The target was a phage protein from Paenibacillus.

Target sequence: MGKLTDLDEAIFDYEGEHGRIPEKVIVSIKYFNELIKDPKARQAVILSHDGSLTIMGIPCEKKPKQTEDYIFE

Starting binder, a nanobody numbered sequentially along its chain: QVQLVESGGGLVQAGGSLRLSCAASGNIGSRYIEGWYRQTPGSQRELVATIIIKNGNYAGNTNYVDSVKGRFTISGDNAKNTVYLQMSSLKPEDTAVYYCNLRFRPPFSVYEYDYWGQGTQVTVSS

Modelled complex:
């Protein structure tokens, strides 16, 4: 749960800084794979049949070459 | 459930100062964002400043639109559930209705509760 909690707090901080929630969350493959090992964190992740991915309701992309755990847009 | 009451607006000469207050009542939780927005007729509300509250404390994490940096300061008083906007070096361009805003999003939720005050007029004469 620590990884989902960290992301949730980062989204909150982003909203305080920008006045809006992120339009997109871009995650590393490593971060995403570690996140989904926790069943509670998987409940916050939705993969739709069309291949679209959200986390906590925010559009999410996985980026193979990204070194940061997550980046917001 | 949450009420926000602004005060402190008025007419002031350019170069002058005003302090706006936003008193919050109701049960909001321990993590939320308060801010000030302003609006002129025919335009959308513009963000002016935000302050983050965590664990019931004003954490000092603040943000400002570029046009007010160095002139405006947002701060809070936990004991009074009140957020302030100290405005200094006021310019005619700062003339607007100023609105207090409080945003609360439960942890891990996509749903956000959004509360606004009635607004207070700030008029800066040249």
């Amino acid at each position: 749960m620590g990884k989902l909690t960290d992301l949730d707090e980062a989204i909150f901080d982003y909203e305080g800084e920008h006045g809006r929630i992120p339009e997109k969350v871009i995650v590393s493959i490593k971060y995403f794979n570690e996140l989904i090992k926790d069943p509670k964190a998987r409940q916050a992740v939705i993969l739709s049949h069309d291949g679209s991915l959200t986390i906590m309701g925010i559009p999410c992309e996985k980026k193979p070459k990204q070194t940061e755990d997550y980046i917001f847009e | 459930q949450v009420q926000l009451v602004e005060s402190g607006g008025g007419l002031v000469q350019a170069g002058g100062s005003l302090r706006l207050s936003c008193a919050a009542s109701g049960n909001i939780g321990s993590r939320y964002i308060e801010g000030w927005y302003r609006q002129t007729p025919g335009s959308q509300r513009e963000l002016v400043a935000t302050i983050i509250i965590k664990n019931g404390n004003y954490a000092g994490n603040t943000n400002y639109v570029d046009s007010v940096k160095g002139r405006f300061t947002i701060s809070g008083d936990n004991a009074k559930n009140t957020v302030y906007l100290q405005m200094s070096s006021l310019k005619p361009e700062d003339t607007a209705v100023y609105y207090c805003n409080l945003r609360f999003r439960p942890p891990f939720s996509v749903y956000e509760y959004d509360y606004w005050g009635q607004g207070t007029q700030v008029t800066v004469s040249s």

All structures and binding outcomes here were computed, and none was measured in an experiment.

## Variant 1: Y32F

Binder residue Y32, in CDR1, only grazed the target's F12. The Y32F mutation was predicted to leave affinity about where it was. Phenylalanine made the same glancing contact, suggesting that the tyrosine hydroxyl contributed little. The starting design remained the running best.

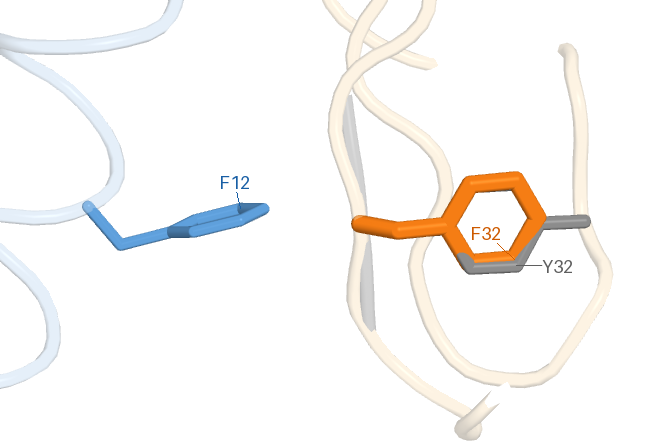
Y32F beside target F12, with the old side chain in gray, the new one in orange and the target in blue. Each close-up shows one of several predicted models, with close polar atoms joined by dashes; only those that persist from model to model count as bonds in the text.

## Variant 2: Y32H/K54R

This variant changed the binder's Y32 together with K54, a CDR2 residue that formed salt bridges with target E9 and D13 and lay against F12. With Y32H/K54R, the binder was expected to grip about as tightly as the running best. Histidine still skimmed F12, and arginine reproduced the lysine's contacts, as another long, positive side chain might. Neither mutation was kept.

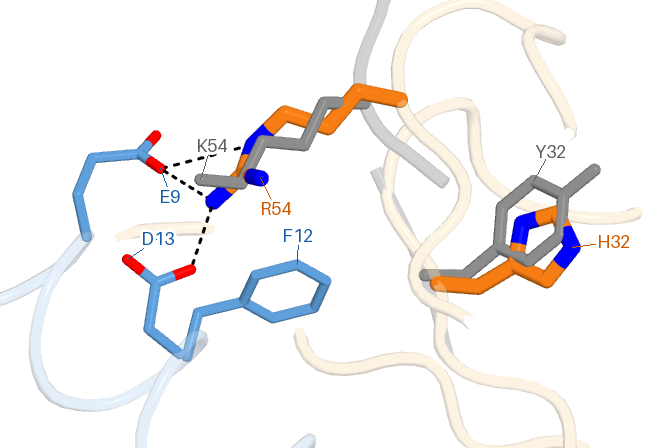
Y32H/K54R with target E9, F12 and D13.

## Variant 3: R31Y

In CDR1, the binder's R31 paired with target D8 and rested against F12. R31Y gave a poorer predicted binder than the running best. No reliable bound arrangement emerged, so the tyrosine's contacts could not be read. A neutral ring cannot form a salt bridge, and the lost charge pairing was a plausible cause. Arginine stayed.

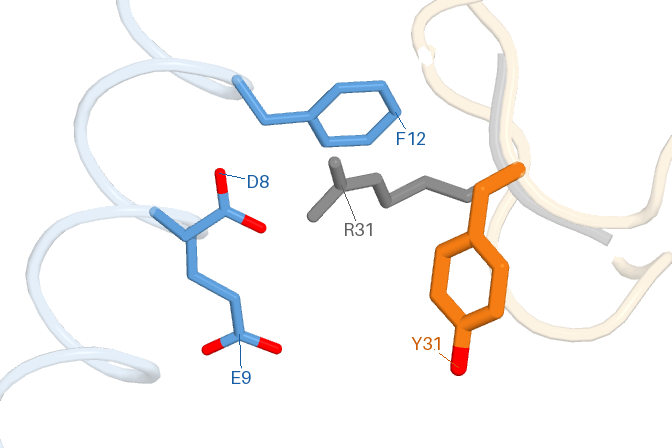
R31Y with target D8, E9 and F12.

## Variant 4: Y32V

Y32V replaced the binder ring at the edge of target F12 with a small, branched side chain. Predicted affinity was essentially unchanged. Valine brushed F12 just as tyrosine had, so this marginal contact apparently did not require a ring. The mutation was not adopted.

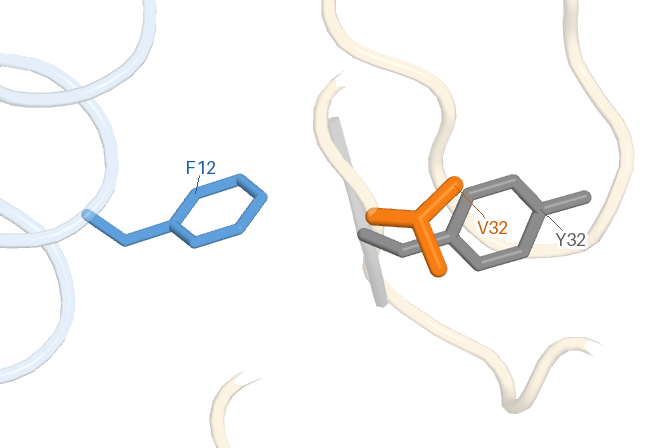
Y32V near target F12.

## Variant 5: V110N

The binder's V110, in CDR3, lay against M56 and G57 in a target loop. Once V110N was made, the binder was predicted to hold the target more tightly than the running best did.

Asparagine gave up the M56 contact but stayed against G57 and hydrogen-bonded to its backbone. Nearby, binder R105 gained a hydrogen bond to the backbone of target D8 and packed against I11 and E15. Glycine leaves its backbone accessible, and an amide that bonded there may have helped seat CDR3. This variant became the running best.

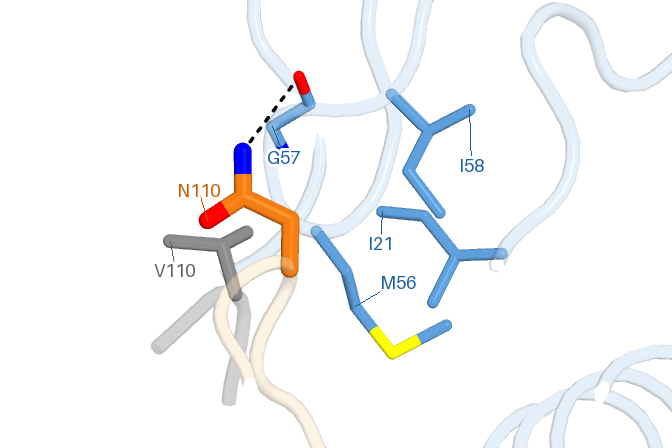
V110N with target I21, M56, G57 and I58.

## Variant 6: R105Y/P107G

Both mutations fell in CDR3. Binder R105 bridged to target D8 and E15, bonded to the D8 backbone and packed against I11 and E15, while binder P107 scarcely reached D8. R105Y/P107G made for a far poorer predicted binder than the running best.

The complex could not be modelled with confidence. Tyrosine removed a charge between acidic residues, and glycine probably loosened a loop that proline had restrained. Either could have been responsible, and both were discarded.

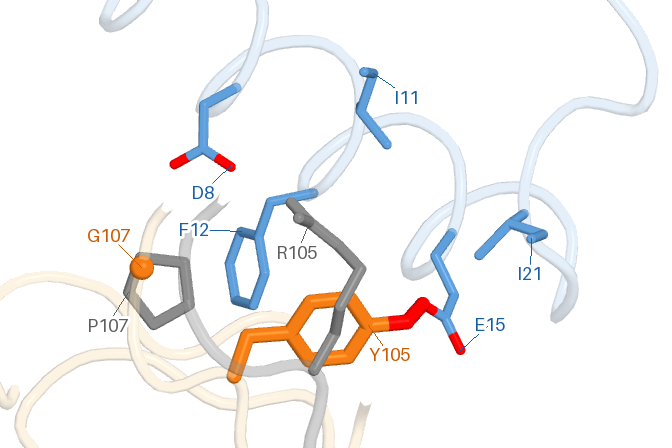
R105Y/P107G with target D8, I11, F12, E15 and I21.

## Variant 7: Y32I

Y32I altered the binder tyrosine that skirted target F12, now with N110 in place. The mutation weakened predicted affinity.

Isoleucine kept the faint contact, but CDR3 interactions shifted. Binder R105 lost its salt bridge and backbone hydrogen bond to target D8 and bonded to the M56 backbone instead. Binder R103 traded packing on target G19 for a salt bridge with E15, and binder N110 touched M56. Losing the D8 link may have mattered, although the contacts at position 32 did not explain the shift. Tyrosine was retained.

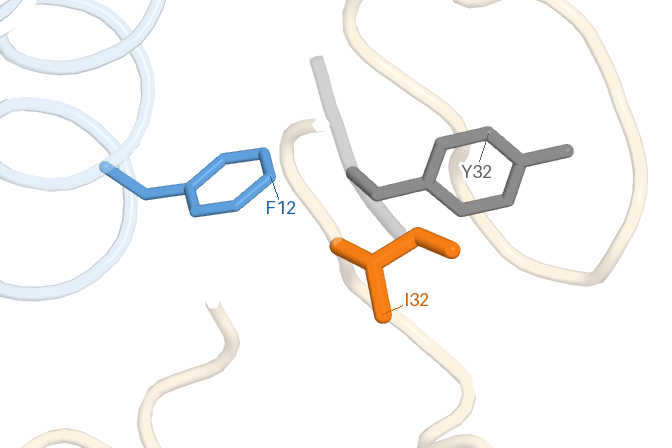
Y32I near target F12.

## Variant 8: Y32W

Y32W put a larger ring in place of the binder's Y32, which made only slight contact with target F12. With this mutation, the modelled grip was looser than that of the running best.

Tryptophan gained nothing against F12. Binder R105 again left target D8 for the M56 backbone, to which binder N110 also bonded, and binder R103 moved from G19 toward E15. The resemblance to Y32I suggested a shared, indirect effect on CDR3. The mutation was dropped.

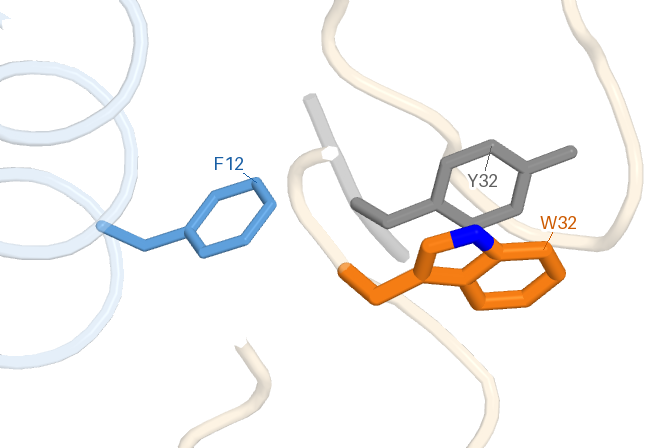
Y32W near target F12.

## Variant 9: F108Y/N110Y

In CDR3, binder F108 nestled against target M1, L4, T5, D8 and M56, and its backbone hydrogen-bonded to D8. Binder N110 bonded to the backbone of target G57. F108Y/N110Y was predicted to be a weaker binder than the running best.

Y108 added a hydrogen bond to target T5 and reached K40, but lost M1. Y110 lay against M56 and G57 without the backbone bond, and binder R105 no longer packed against I11 or E15. The new contacts apparently did not repay those lost, though neither mutation could be blamed alone. Neither was kept.

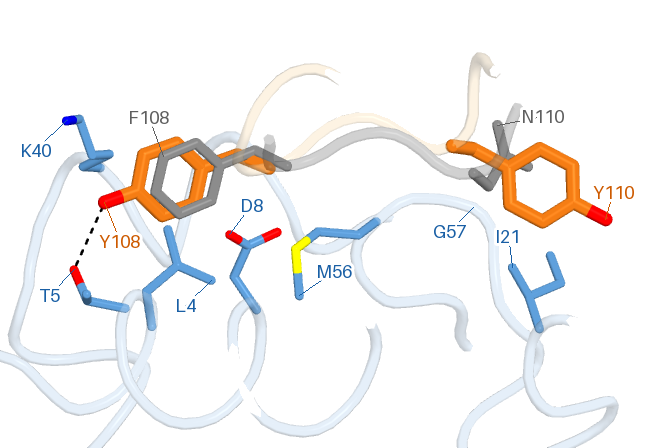
F108Y/N110Y with target L4, T5, D8, K40, M56 and G57.

## Variant 10: I33E/F108L

The binder's I33, in CDR1, sat against F12, E15 and G16 on the target helix, while its F108 covered the patch around L4 and M56. I33E/F108L sharply lowered predicted affinity.

No dependable placement of the binder was found. Glutamate would have brought a negative charge close to target E15, and leucine offered less surface than phenylalanine. This pair could not separate the two effects, and it was rejected.

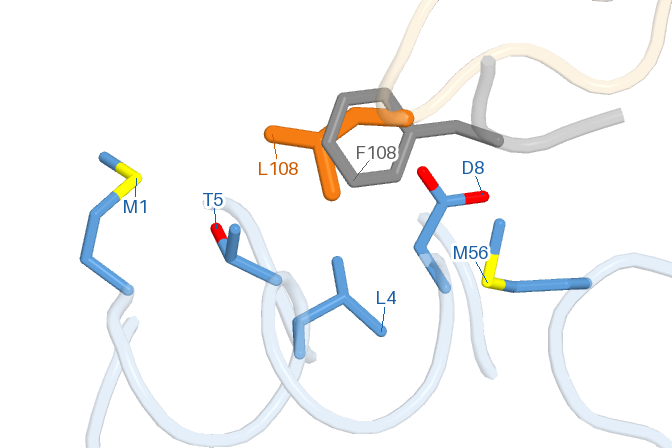
The F108L mutation of this pair, with target M1, L4, T5, D8 and M56.

## Variant 11: R31L/R105K

Binder R31 now formed salt bridges with target D8 and E9 while leaning on F12, and binder R105 spanned D8 and E15. Once R31L/R105K was introduced, the expected grip was far looser than that of the running best.

The binding arrangement was too uncertain to yield contacts. Leucine removed a charge, whereas lysine kept one but lacked arginine's broad hydrogen-bonding group. Their separate costs were unknown, and both arginines stayed.

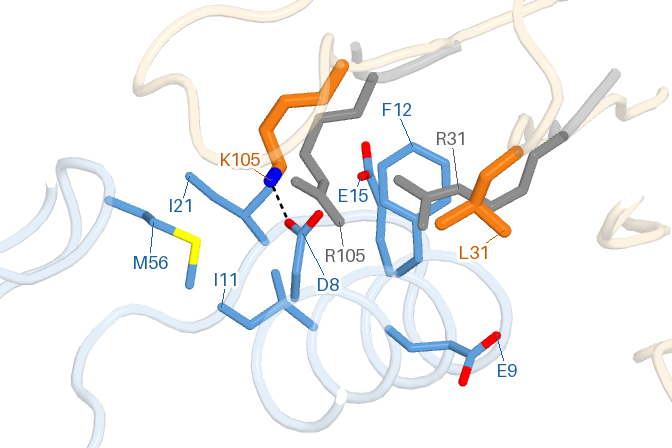
R31L/R105K with target D8, E9, I11, F12, E15 and M56.

## Variant 12: S109K

The binder's S109, in CDR3, lay at the fringe of target D8 and M56. S109K was predicted to be on par with the running best.

Lysine only brushed M56 and found no acidic partner. Binder R105 lost its salt bridge and packing with target E15, and binder R103 lost its packing on G19, at no evident cost. Added positive charge seemed of little use without a partner in reach. Serine was retained.

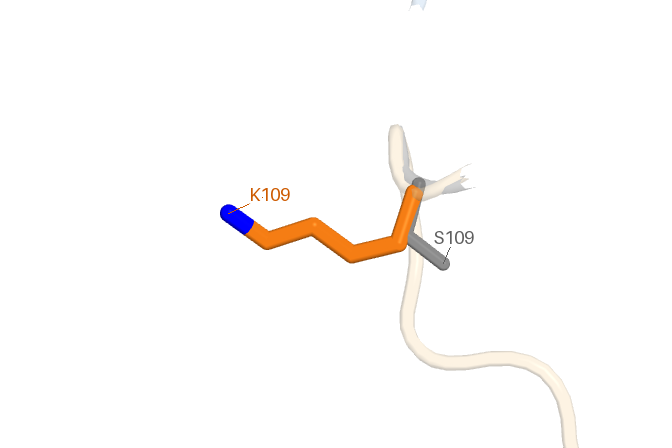
S109K, with no target residue close enough to be drawn.

## Variant 13: I52N

In CDR2, the binder's I52 packed against target F12 and G16. The I52N mutation improved predicted affinity.

Asparagine kept only the F12 contact, while binder framework residue N63 came to rest against G16. Binder K54 lost its salt bridge to target D13. A more polar residue may have let this region settle differently on the helix, but the contacts did not clearly account for the gain. The design carrying I52N/V110N became the running best.

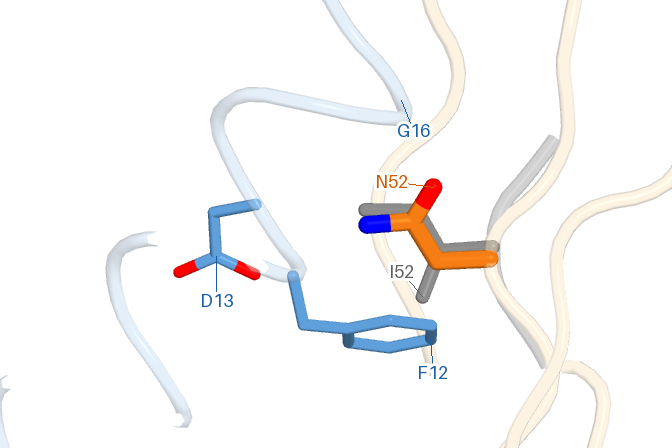
I52N with target F12, D13 and G16.

## Variant 14: Y32F

Y32F was tested on the new running best, where binder Y32 still just reached target F12. The modelled grip was about as tight as before. Phenylalanine preserved that light touch, and the hydroxyl again appeared dispensable. The mutation was not carried forward.

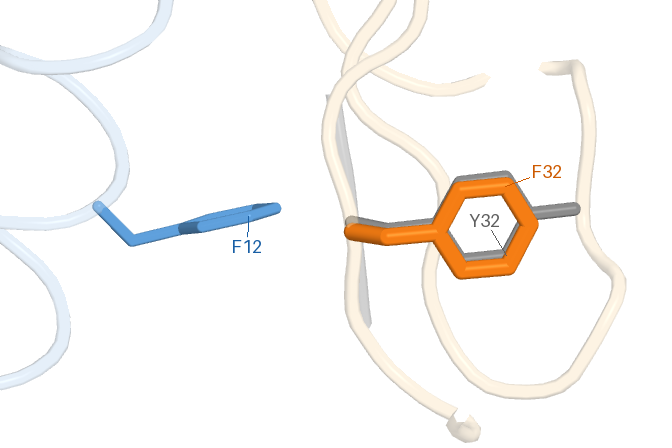
Y32F near target F12.

## Variant 15: P107V

The binder's P107 had only a glancing contact with target D8. P107V produced a much poorer predicted binder than the running best.

Valine touched D8 just as lightly, but binder R105 lost its salt bridge and hydrogen bond there. Binder R105 and N110 bonded to the target's M56 backbone, binder R103 paired with E15, and binder N63 came away from G16. Proline probably mattered by shaping CDR3, a reading consistent with R105Y/P107G. It stayed in place.

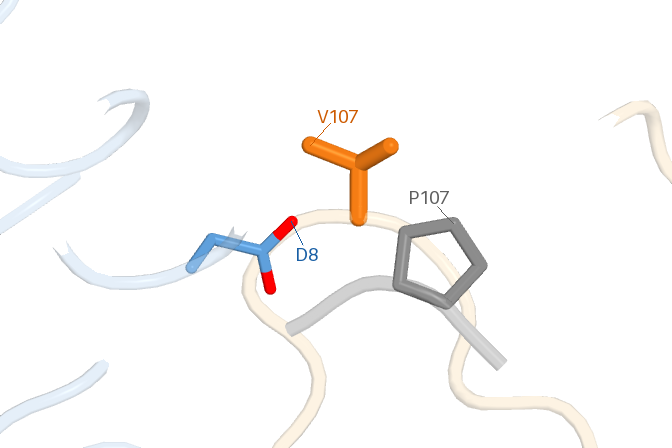
P107V near target D8.

## Variant 16: N110M

Binder N110 rested against target G57 and hydrogen-bonded to its backbone. N110M greatly reduced predicted affinity.

Methionine packed against M56 and G57 but could not replace the amide's bond. Binder R105 also lost hold of target E15, and binder N63 left G16. Valine, tyrosine and methionine had all offered packing without the G57 bond, which suggested that this polar link was what favored asparagine. N110 was kept.

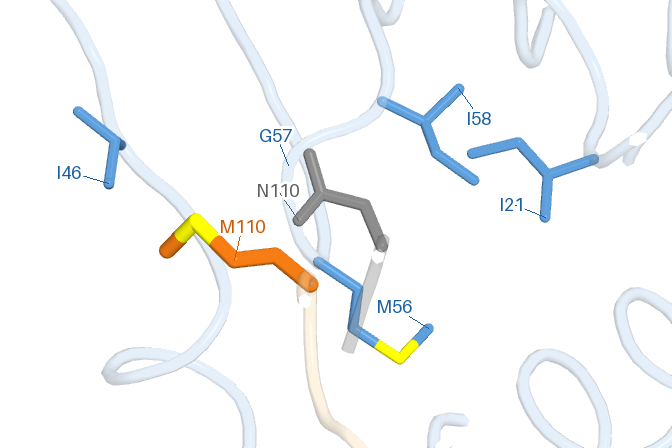
N110M with target I21, M56, G57 and I58.

## Variant 17: K54R/Y111E

At this stage, binder K54 paired with target E9 and lay against F12, while binder Y111, in CDR3, had no lasting contact with the target. With K54R/Y111E, the binder was expected to grip more tightly than the running best.

Arginine kept the lysine's contacts and restored the salt bridge to target D13, while E111 made no stable contact. Binder N52 gained a hydrogen bond to the target's F12 backbone, and binder R103 a salt bridge to E15. The restored bridge could explain why this pair helped when Y32H/K54R had not, since lysine then already reached D13. An indirect contribution from Y111E was also possible. Both mutations entered the running best.

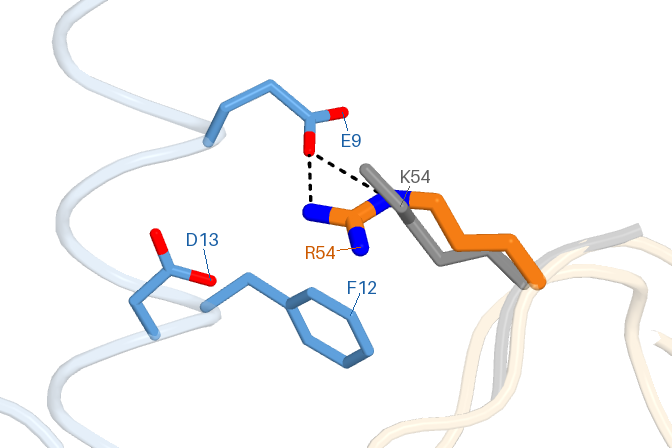
The K54R mutation of this pair, with target E9, F12 and D13.

## Variant 18: F108L

F108L was now made alone, replacing the binder ring that contacted target M1, L4, T5, D8 and M56. The result was predicted to bind far less well than the running best.

Leucine kept L4, D8 and the backbone hydrogen bond but lost M1, T5 and M56. Binder N110 picked up M56, while binder R105 lost E15 and binder N63 lost G16. Hydrophobic character alone seemed insufficient, with the ring's breadth needed to cover the patch. Phenylalanine stayed.

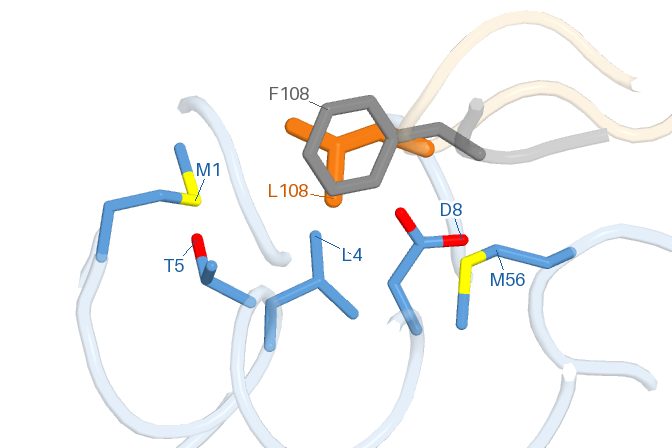
F108L with target M1, L4, T5, D8 and M56.

## Variant 19: I33H/S109E

Binder I33 packed against target F12, E15 and G16, and binder S109 lay just within reach of D8 and M56. I33H/S109E caused a large fall in predicted affinity.

Histidine kept the packing and added hydrogen bonds to the F12 and G16 backbones, while E109 only skimmed M56. Binder E112 gained contact with target R20, but binder N52 lost its bond to F12 and binder R103 its bridge to E15. Histidine may have displaced useful interactions, or glutamate may have been unwelcome near acidic D8. The causes could not be separated, and neither mutation was kept.

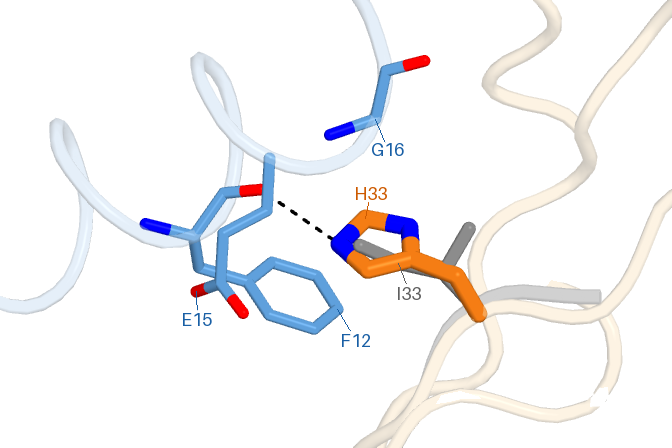
The I33H mutation of this pair, with target F12, E15 and G16.

## What the predictions favored

The best design overall carried I52N/K54R/V110N/Y111E. Its interface was modelled with confidence, and it was predicted to bind far better than the starting design.

Final sequence: QVQLVESGGGLVQAGGSLRLSCAASGNIGSRYIEGWYRQTPGSQRELVATINIRNGNYAGNTNYVDSVKGRFTISGDNAKNTVYLQMSSLKPEDTAVYYCNLRFRPPFSNEEYDYWGQGTQVTVSS

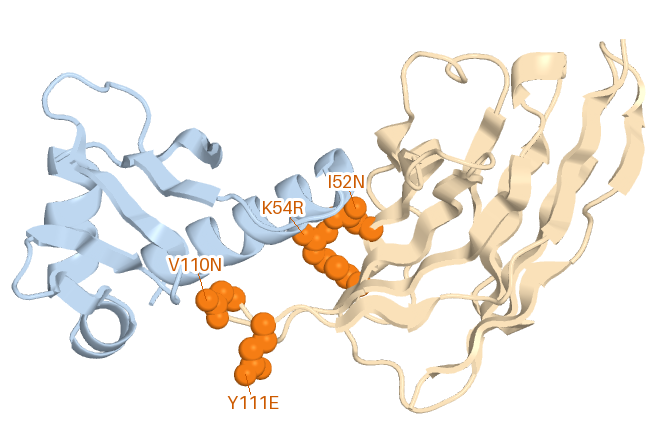
The final complex, with the target in pale blue, the binder in pale orange and the side chains that differ from the start as orange spheres.

The predictions favored positive side chains placed along the target's acidic helix. Binder R31 met D8 and E9, R54 met E9 and D13, R105 met D8 and E15, and R103 met E15. The link from R105 to D8 appeared especially important, since predicted affinity fell whenever it was seen to break.

Among these charges, target F12 provided a packing surface for binder R31, I33, N52 and R54, while the patch around target L4 and M56 favored phenylalanine at binder position 108. Accessible target backbone suited small polar side chains, with binder N110 bonding to G57, N52 to F12, and T50 and N63 to G16.

The predictions argued against replacing R31, R105 or I33, although the latter two were changed only in pairs. They also disfavored leucine at 108, a greasy side chain at 110, and loss of P107, which probably held CDR3 in shape. Binder position 32 offered no gain and was best left as tyrosine or phenylalanine.